Designing a minibinder against a nuclear transport factor 2 family protein

The target is a protein of the nuclear transport factor 2 family. Its site combines helix, strand and loop residues into a hydrophobic surface bordered by charged side chains.

Target sequence: MLAVLFAAIAIDGSAPPPQDTSPRPPSATASQAFDPAAVRAIEAAAYDYVDGQLEGDTARVARVLHPDLAKRAVRSRPDPDEVLGLRRMSRDELVDLTRQGALKTPREKWDRSVRVLDVAGNVAVARVETPWFVDHLNLGRFGDRWVIVNALWYAKPRAN

Starting binder, 64 residues: MSELEELFERDPEEAIRILEELDESGMSGQEIYFLIFVSDSPPARRVFAEFIRRRNRRRRRRRR

Predicted starting complex, target first:
Amino acid sequence: MLAVLFAAIAIDGSAPPPQDTSPRPPSATASQAFDPAAVRAIEAAAYDYVDGQLEGDTARVARVLHPDLAKRAVRSRPDPDEVLGLRRMSRDELVDLTRQGALKTPREKWDRSVRVLDVAGNVAVARVETPWFVDHLNLGRFGDRWVIVNALWYAKPRAN
Amino acid sequence: MSELEELFERDPEEAIRILEELDESGMSGQEIYFLIFVSDSPPARRVFAEFIRRRNRRRRRRRR
């Protein structure tokens, strides 16, 4: 019952205010600031990227990738002191893998999600997760289109 | 290092055959790609590319 704050119908001017605990963390921080149309367009671009790979749709993948795409995986050995550095993949390599159907996956195994993490002017951040990887995308808006410029990702450990 | 990783350089034909067995068992292309991703070396890339080429030829022959 939250009526405690309204219980003081001007009863008196000397009642000590109930010192409520500190305000809750701002819950609205995650729901504000982002233009809904931009969020929808960024989500669509990210879904074209991941779903295009999973279904082998080359045009779907290609149209959301900047020509100068920087796609890099962070690779680590089980010993955290033996980082292998970055594995690069160009736009053309990703498009070619998609064209060959190399990444095609039955739809029942997709289990992927997209979340827009930030939108600031003409740049955005989205997170793509599948059972196999987590991908952090940086997108830029060029004209009316959102296009992926960077992808930094890692392969999830295999469950055995 | 996995036994498969050792085969990419030493015996690429055997490595391809293993990938073909995984494919026939129902493992998806994404799953197979990520199985070899840890070893991500020029031999592993060549093996995967040849595996995909052979798989695609087999799938074209099955579609008449």
């Amino acid at each position: 019952m939250l009526a405690v704050l309204f219980a003081a119908i001007a009863i008196d001017g000397s009642a000590p205010p109930p010192q409520d605990t500190s305000p809750r963390p701002p819950s609205a921080t995650a729901s504000q600031a982002f233009d809904p149309a931009a969020v929808r367009a960024i989500e669509a671009a990210a879904y074209d990227y991941v779903d295009g790979q999973l279904e082998g749709d080359t045009a779907r993948v290609a149209r959301v990738l900047h020509p100068d795409l920087a796609k890099r995986a962070v690779r680590s050995r089980p010993d955290p002191d033996e980082v292998l550095g970055l594995r690069r993949m160009s736009r053309d390599e990703l498009v070619d893998l998609t064209r060959q159907g190399a990444l095609k996956t039955p739809r029942e195994k997709w289990d992927r999600s997209v979340r827009v993490l930030d939108v600031a002017g003409n740049v955005a951040v989205a997170r793509v997760e599948t059972p196999w990887f987590v991908d952090h995308l940086n997108l830029g808006r060029f004209g009316d289109r959102w296009v992926i410029v960077n992808a930094l990702w890692y392969a999830k450990p295999r469950a055995n | 290092m996995s036994e498969l990783e050792e085969l990419f350089e030493r015996d690429p034909e055997e490595a391809i055959r293993i990938l073909e067995e995984l494919d026939e068992s129902g493992m998806s292309g994404q799953e197979i790609y990520f199985l070899i991703f840890v070893s991500d070396s020029p031999p592993a890339r060549r093996v995967f590319a040849e595996f995909i080429r052979r798989r695609n030829r087999r799938r074209r022959r099955r579609r008449r």

The binder's third helix lies against target L54, L103, W132, F133 and W153, with the basic target residues R75, R87 and K109 nearby. Its fourth helix meets target Q100 to A102. All structures and binding effects described here are computed rather than measured. Each variant is made from, and compared with, the best design so far, called the incumbent.

The first variant carries the binder substitution Q30F and ranks about level with the starting design, which stays the incumbent. Binder Q30, in the third helix, rests against target L54, L103 and W132. Phenylalanine keeps these neighbours and adds F133, but other contacts shift, and binder E31 loses its salt bridge to target K109. The gains and losses may cancel.

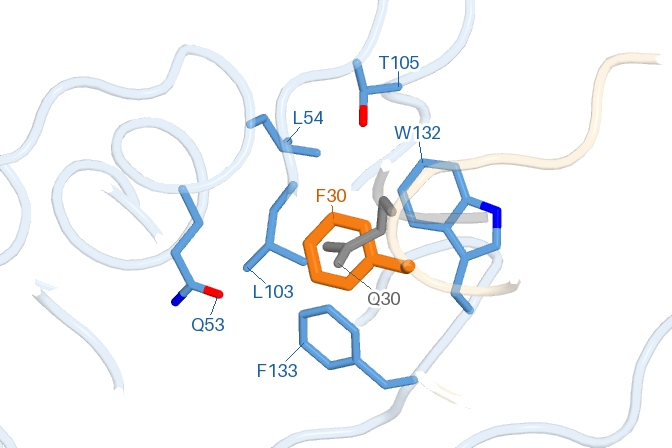
Q30F, with the old side chain gray, the new one orange, and target residues including L54, L103, W132 and F133 blue. Dashes in these pictures mark polar contacts in a single prediction; a bond that most other predictions lack is treated as absent in the text.

E31G and I52K together decrease predicted affinity sharply. In the incumbent, binder E31 pairs with target K109 and leans on W132, while binder I52, in the fourth helix, touches target Q100 and A102. Glycine removes the charge pair and can loosen a helix, and lysine puts a charge into a nonpolar contact. Either could be responsible, and the variant has no reliable pose to examine.

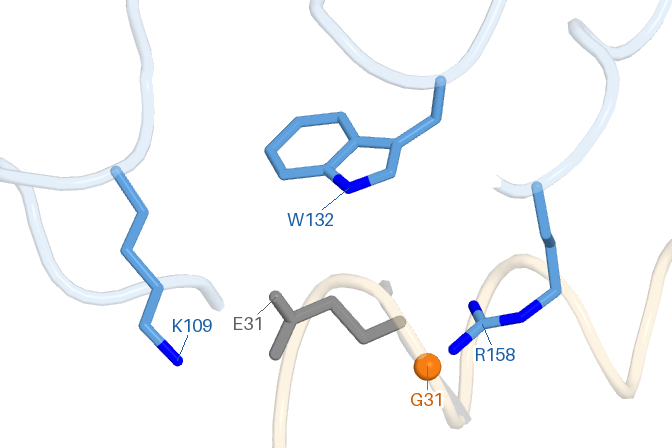
E31G near target K109, W132 and R158, with the variant laid onto the earlier design's pose.

With G29M, the design ranks lower. Binder G29, at the start of the third helix, forms a hydrogen bond with target K104, backbone to backbone. So close an approach may leave little room for a side chain, although the placement of the methionine variant is uncertain.

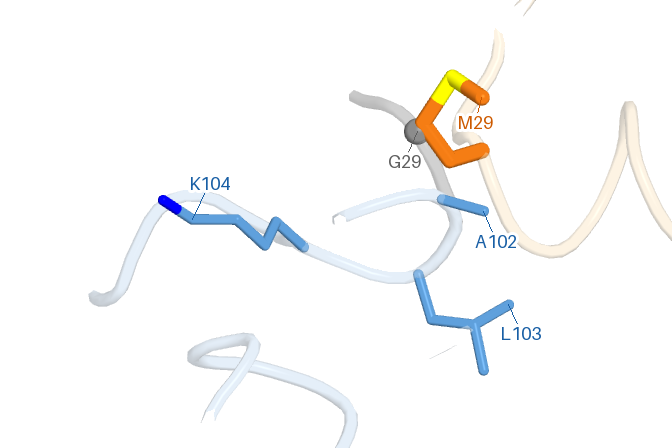
G29M beside target A102, L103 and K104.

S28E decreases predicted affinity. Binder S28 sits in the loop before the third helix, against target T105. Glutamate might seem suited to the nearby target lysines, but the variant cannot be positioned with confidence. A small side chain plausibly fits this junction better.

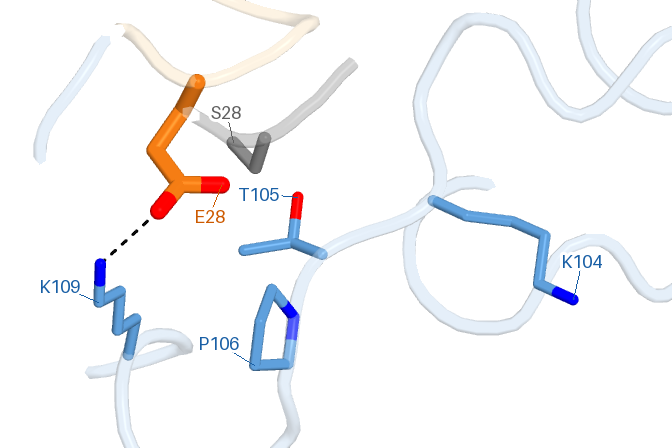
S28E near target K104, T105, P106 and K109.

The variant combining D40Q and I52Q ranks lower. Binder D40, in a loop, forms a salt bridge with target R87 that neutral glutamine cannot reproduce. The other substitution makes the binder's contact with target Q100 and A102 more polar. The new contacts are uncertain, and the two effects cannot be separated.

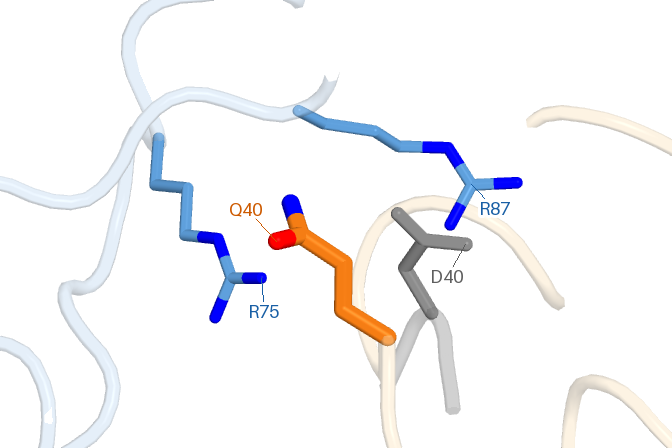
D40Q with target R75 and R87.

E31W brings a large decrease in predicted affinity. Tryptophan could in principle stack on target W132, but it cannot replace the glutamate's salt bridge to target K109. No dependable pose emerges, so both lost charge and excess bulk remain possible causes.

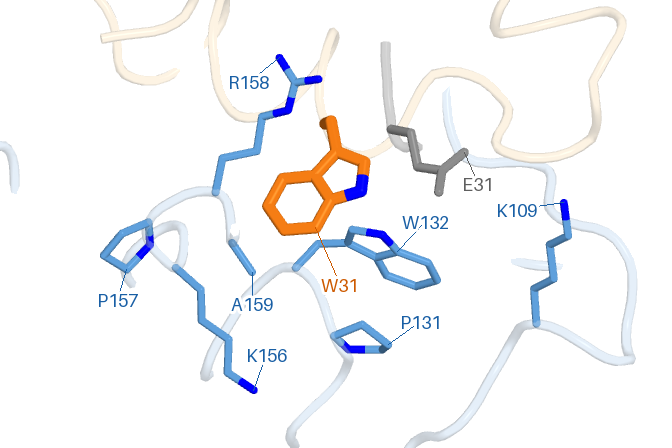
E31W among target residues including K109, W132 and R158.

Q30K paired with F37V ranks far lower. Lysine brings a charge to the hydrophobic patch around target L54 and L103. Valine replaces binder F37, whose ring reaches from the third helix to target A73, R75, R87, W153 and A155. Both changes could be costly, but the binding geometry is unresolved. The starting design is still the incumbent.

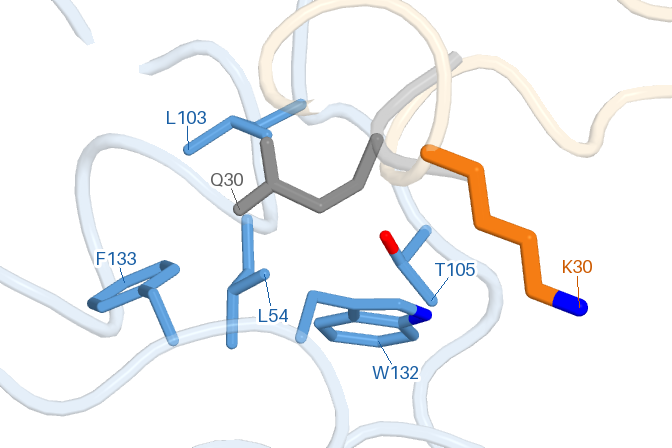
Q30K facing target L54, L103, T105, W132 and F133.

Q30I increases predicted affinity, and this variant becomes the incumbent. Isoleucine retains target L54, L103 and W132 and also reaches T105 and F133. Elsewhere, binder S28 gains a hydrogen bond to target T105, and binder D40 a salt bridge to target R75. An aliphatic side chain appears to suit this patch better than a polar amide, and it spares the salt bridge that was lost with phenylalanine.

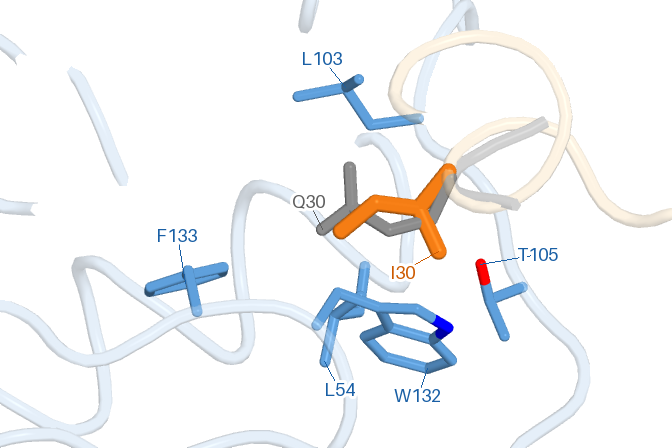
Q30I with target L54, L103, T105, W132 and F133.

Adding L35Q and V38E leaves predicted affinity about the same, and neither is kept. In the incumbent, these third-helix residues touch target R158 and R77, respectively. The glutamine only grazes R158, the glutamate forms a hydrogen bond with target S76, and binder D40 loses its contact with target R75. The new bond may offset the losses.

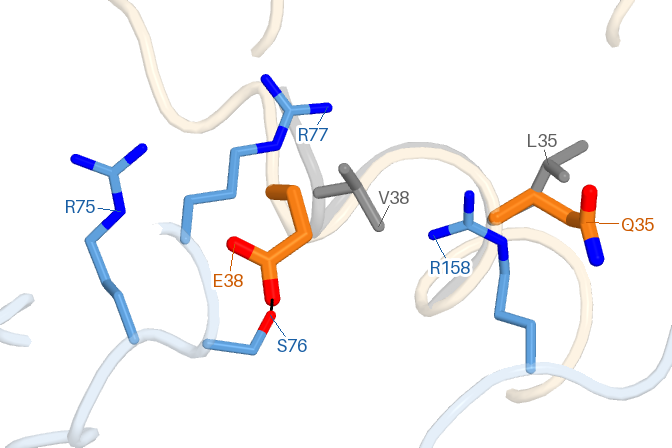
V38E and L35Q near target R75, S76, R77 and R158.

With I30Y and N56T, the design ranks much lower. Tyrosine keeps target L54, L103 and F133 and forms a hydrogen bond with Q53, but gives up T105 and W132. In the fourth helix, threonine loses the hydrogen bond from binder N56 to the backbone of target Q100. Among other shifts, binder S28 no longer bonds to target T105. The bulky ring, the lost backbone bond or both could explain the drop.

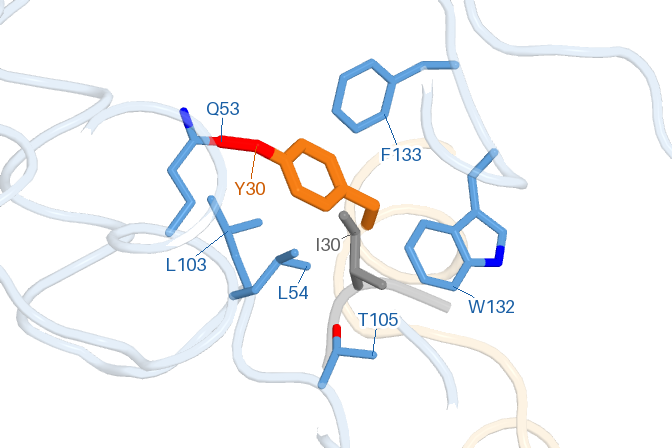
I30Y among target residues including Q53, L54, L103 and F133.

E31W, now made in the I30 incumbent, again decreases predicted affinity greatly and yields no trustworthy pose. The glutamate it replaces still contacts target K109 and W132. The same result in two backgrounds strengthens the inference that this position favors an acidic side chain of moderate size.

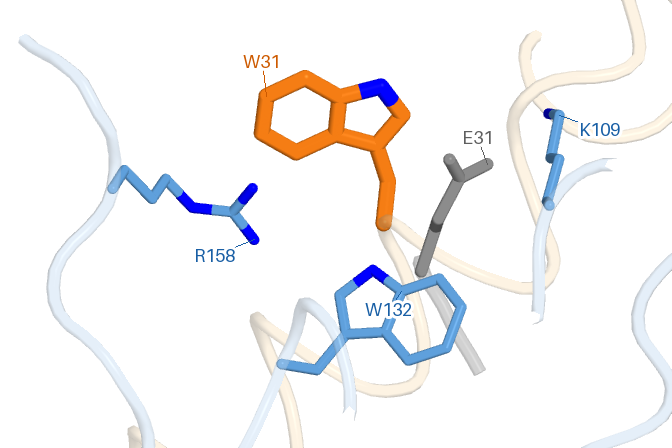
E31W near target K109, W132 and R158, with the variant superimposed on the earlier design's pose.

S39A makes no appreciable difference to the ranking and is not retained. Neither serine nor alanine at this end of the third helix makes a lasting contact with the target, which probably explains the tolerance.

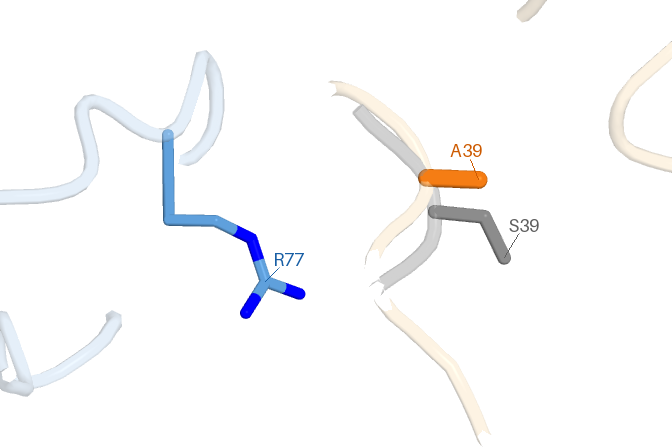
S39A with target R77.

The I30M variant ranks higher and takes over as incumbent. Methionine keeps the packing against target L54, L103, W132 and F133, while its backbone gains hydrogen bonds to target T105 and the backbone of L103. Binder S28 loses its own bond to T105. The flexible, unbranched side chain may fill the patch while letting the helix settle against the target loop.

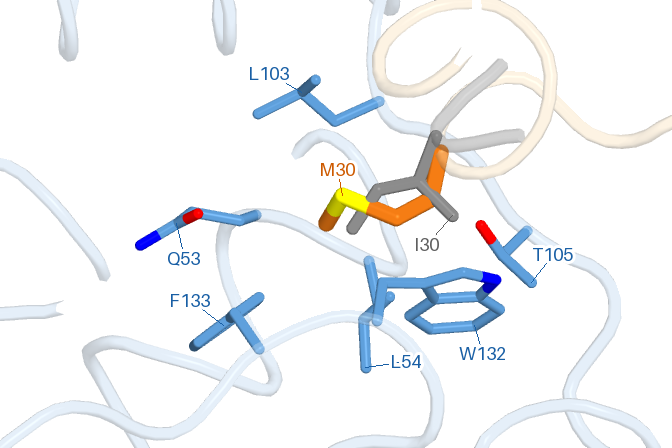
I30M among target residues including L54, L103, T105, W132 and F133.

After P42E, predicted affinity is essentially unchanged, and the incumbent stands. Binder position 42, in the fourth helix, has no persistent target contact as either proline or glutamate, so the new charge apparently finds no partner.

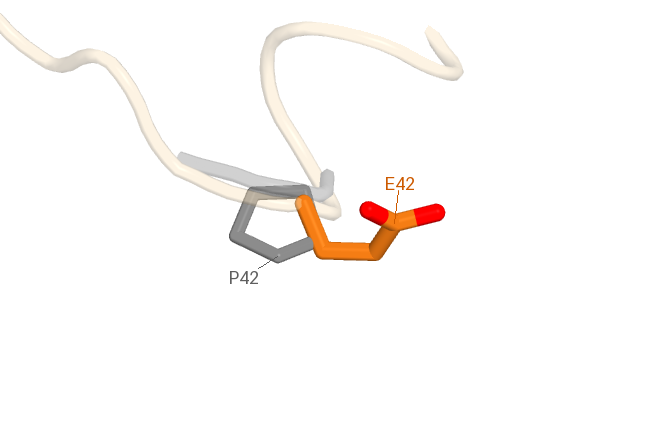
P42E, with no target residue close enough to be drawn.

L35Q on its own ranks level with the incumbent and is set aside. Both leucine and glutamine merely brush target R158 in this background, suggesting that the position contributes little.

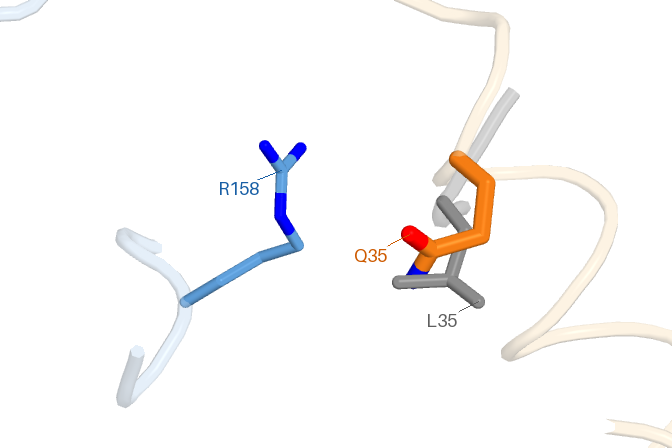
L35Q beside target R158.

Together, F34M and I52V increase predicted affinity, and both are carried forward. In the third helix, methionine keeps the phenylalanine's contacts with target W132, F133 and W153 but not A155. Valine, like isoleucine, lies against target Q100 and A102. Binder S28 regains its hydrogen bond to target T105 and binder F37 gains contact with target R75, while binder Y33 loses a hydrogen bond to target R87. Smaller nonpolar side chains may let the interface seat more comfortably, but neither substitution can be credited alone.

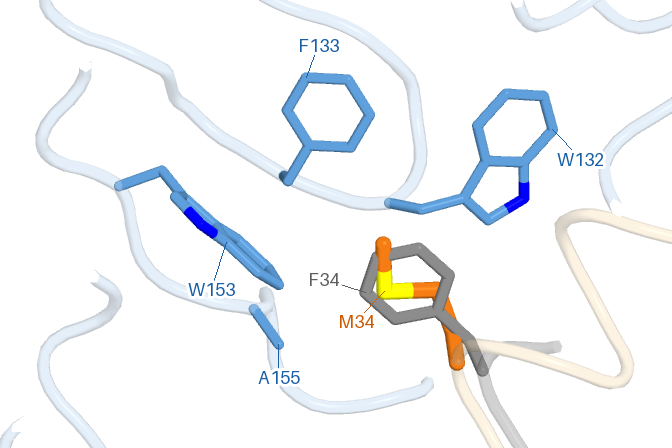
F34M facing target W132, F133, W153 and A155.

This variant is the best design overall. It differs from the start by Q30M, F34M and I52V, ranks far higher, and has a confidently predicted interface.

Final binder sequence: MSELEELFERDPEEAIRILEELDESGMSGMEIYMLIFVSDSPPARRVFAEFVRRRNRRRRRRRR

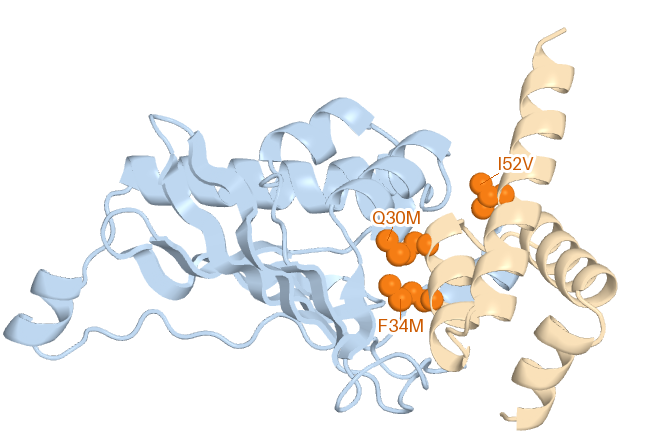
The whole final complex, with the target pale blue, the binder pale orange, and the side chains that differ from the start as orange spheres.

The predictions favor a binder whose third helix presents a hydrophobic face to this target. Binder position 30 does best with an aliphatic side chain, methionine ahead of isoleucine, against target L54, L103, W132 and F133. Methionine at binder position 34 and valine at 52 are favored as a pair, and binder F37 supplies broad aromatic packing, though it is never varied alone. Around this core, the favored design keeps binder E31 paired with target K109, binder D40 with target R87, and binder N56 bonded to the backbone of target Q100. Of these, the evidence is strongest for E31.

The predictions also favor small residues at binder positions 28 and 29, beside target K104 and T105, and argue against replacing binder E31. Less certainly, because the substitutions come in pairs, they discourage lysine or tyrosine at 30, valine at 37, glutamine at 40, polar residues at 52 and threonine at 56. The substitutions tried at binder positions 35, 38, 39 and 42 are tolerated but bring no predicted gain.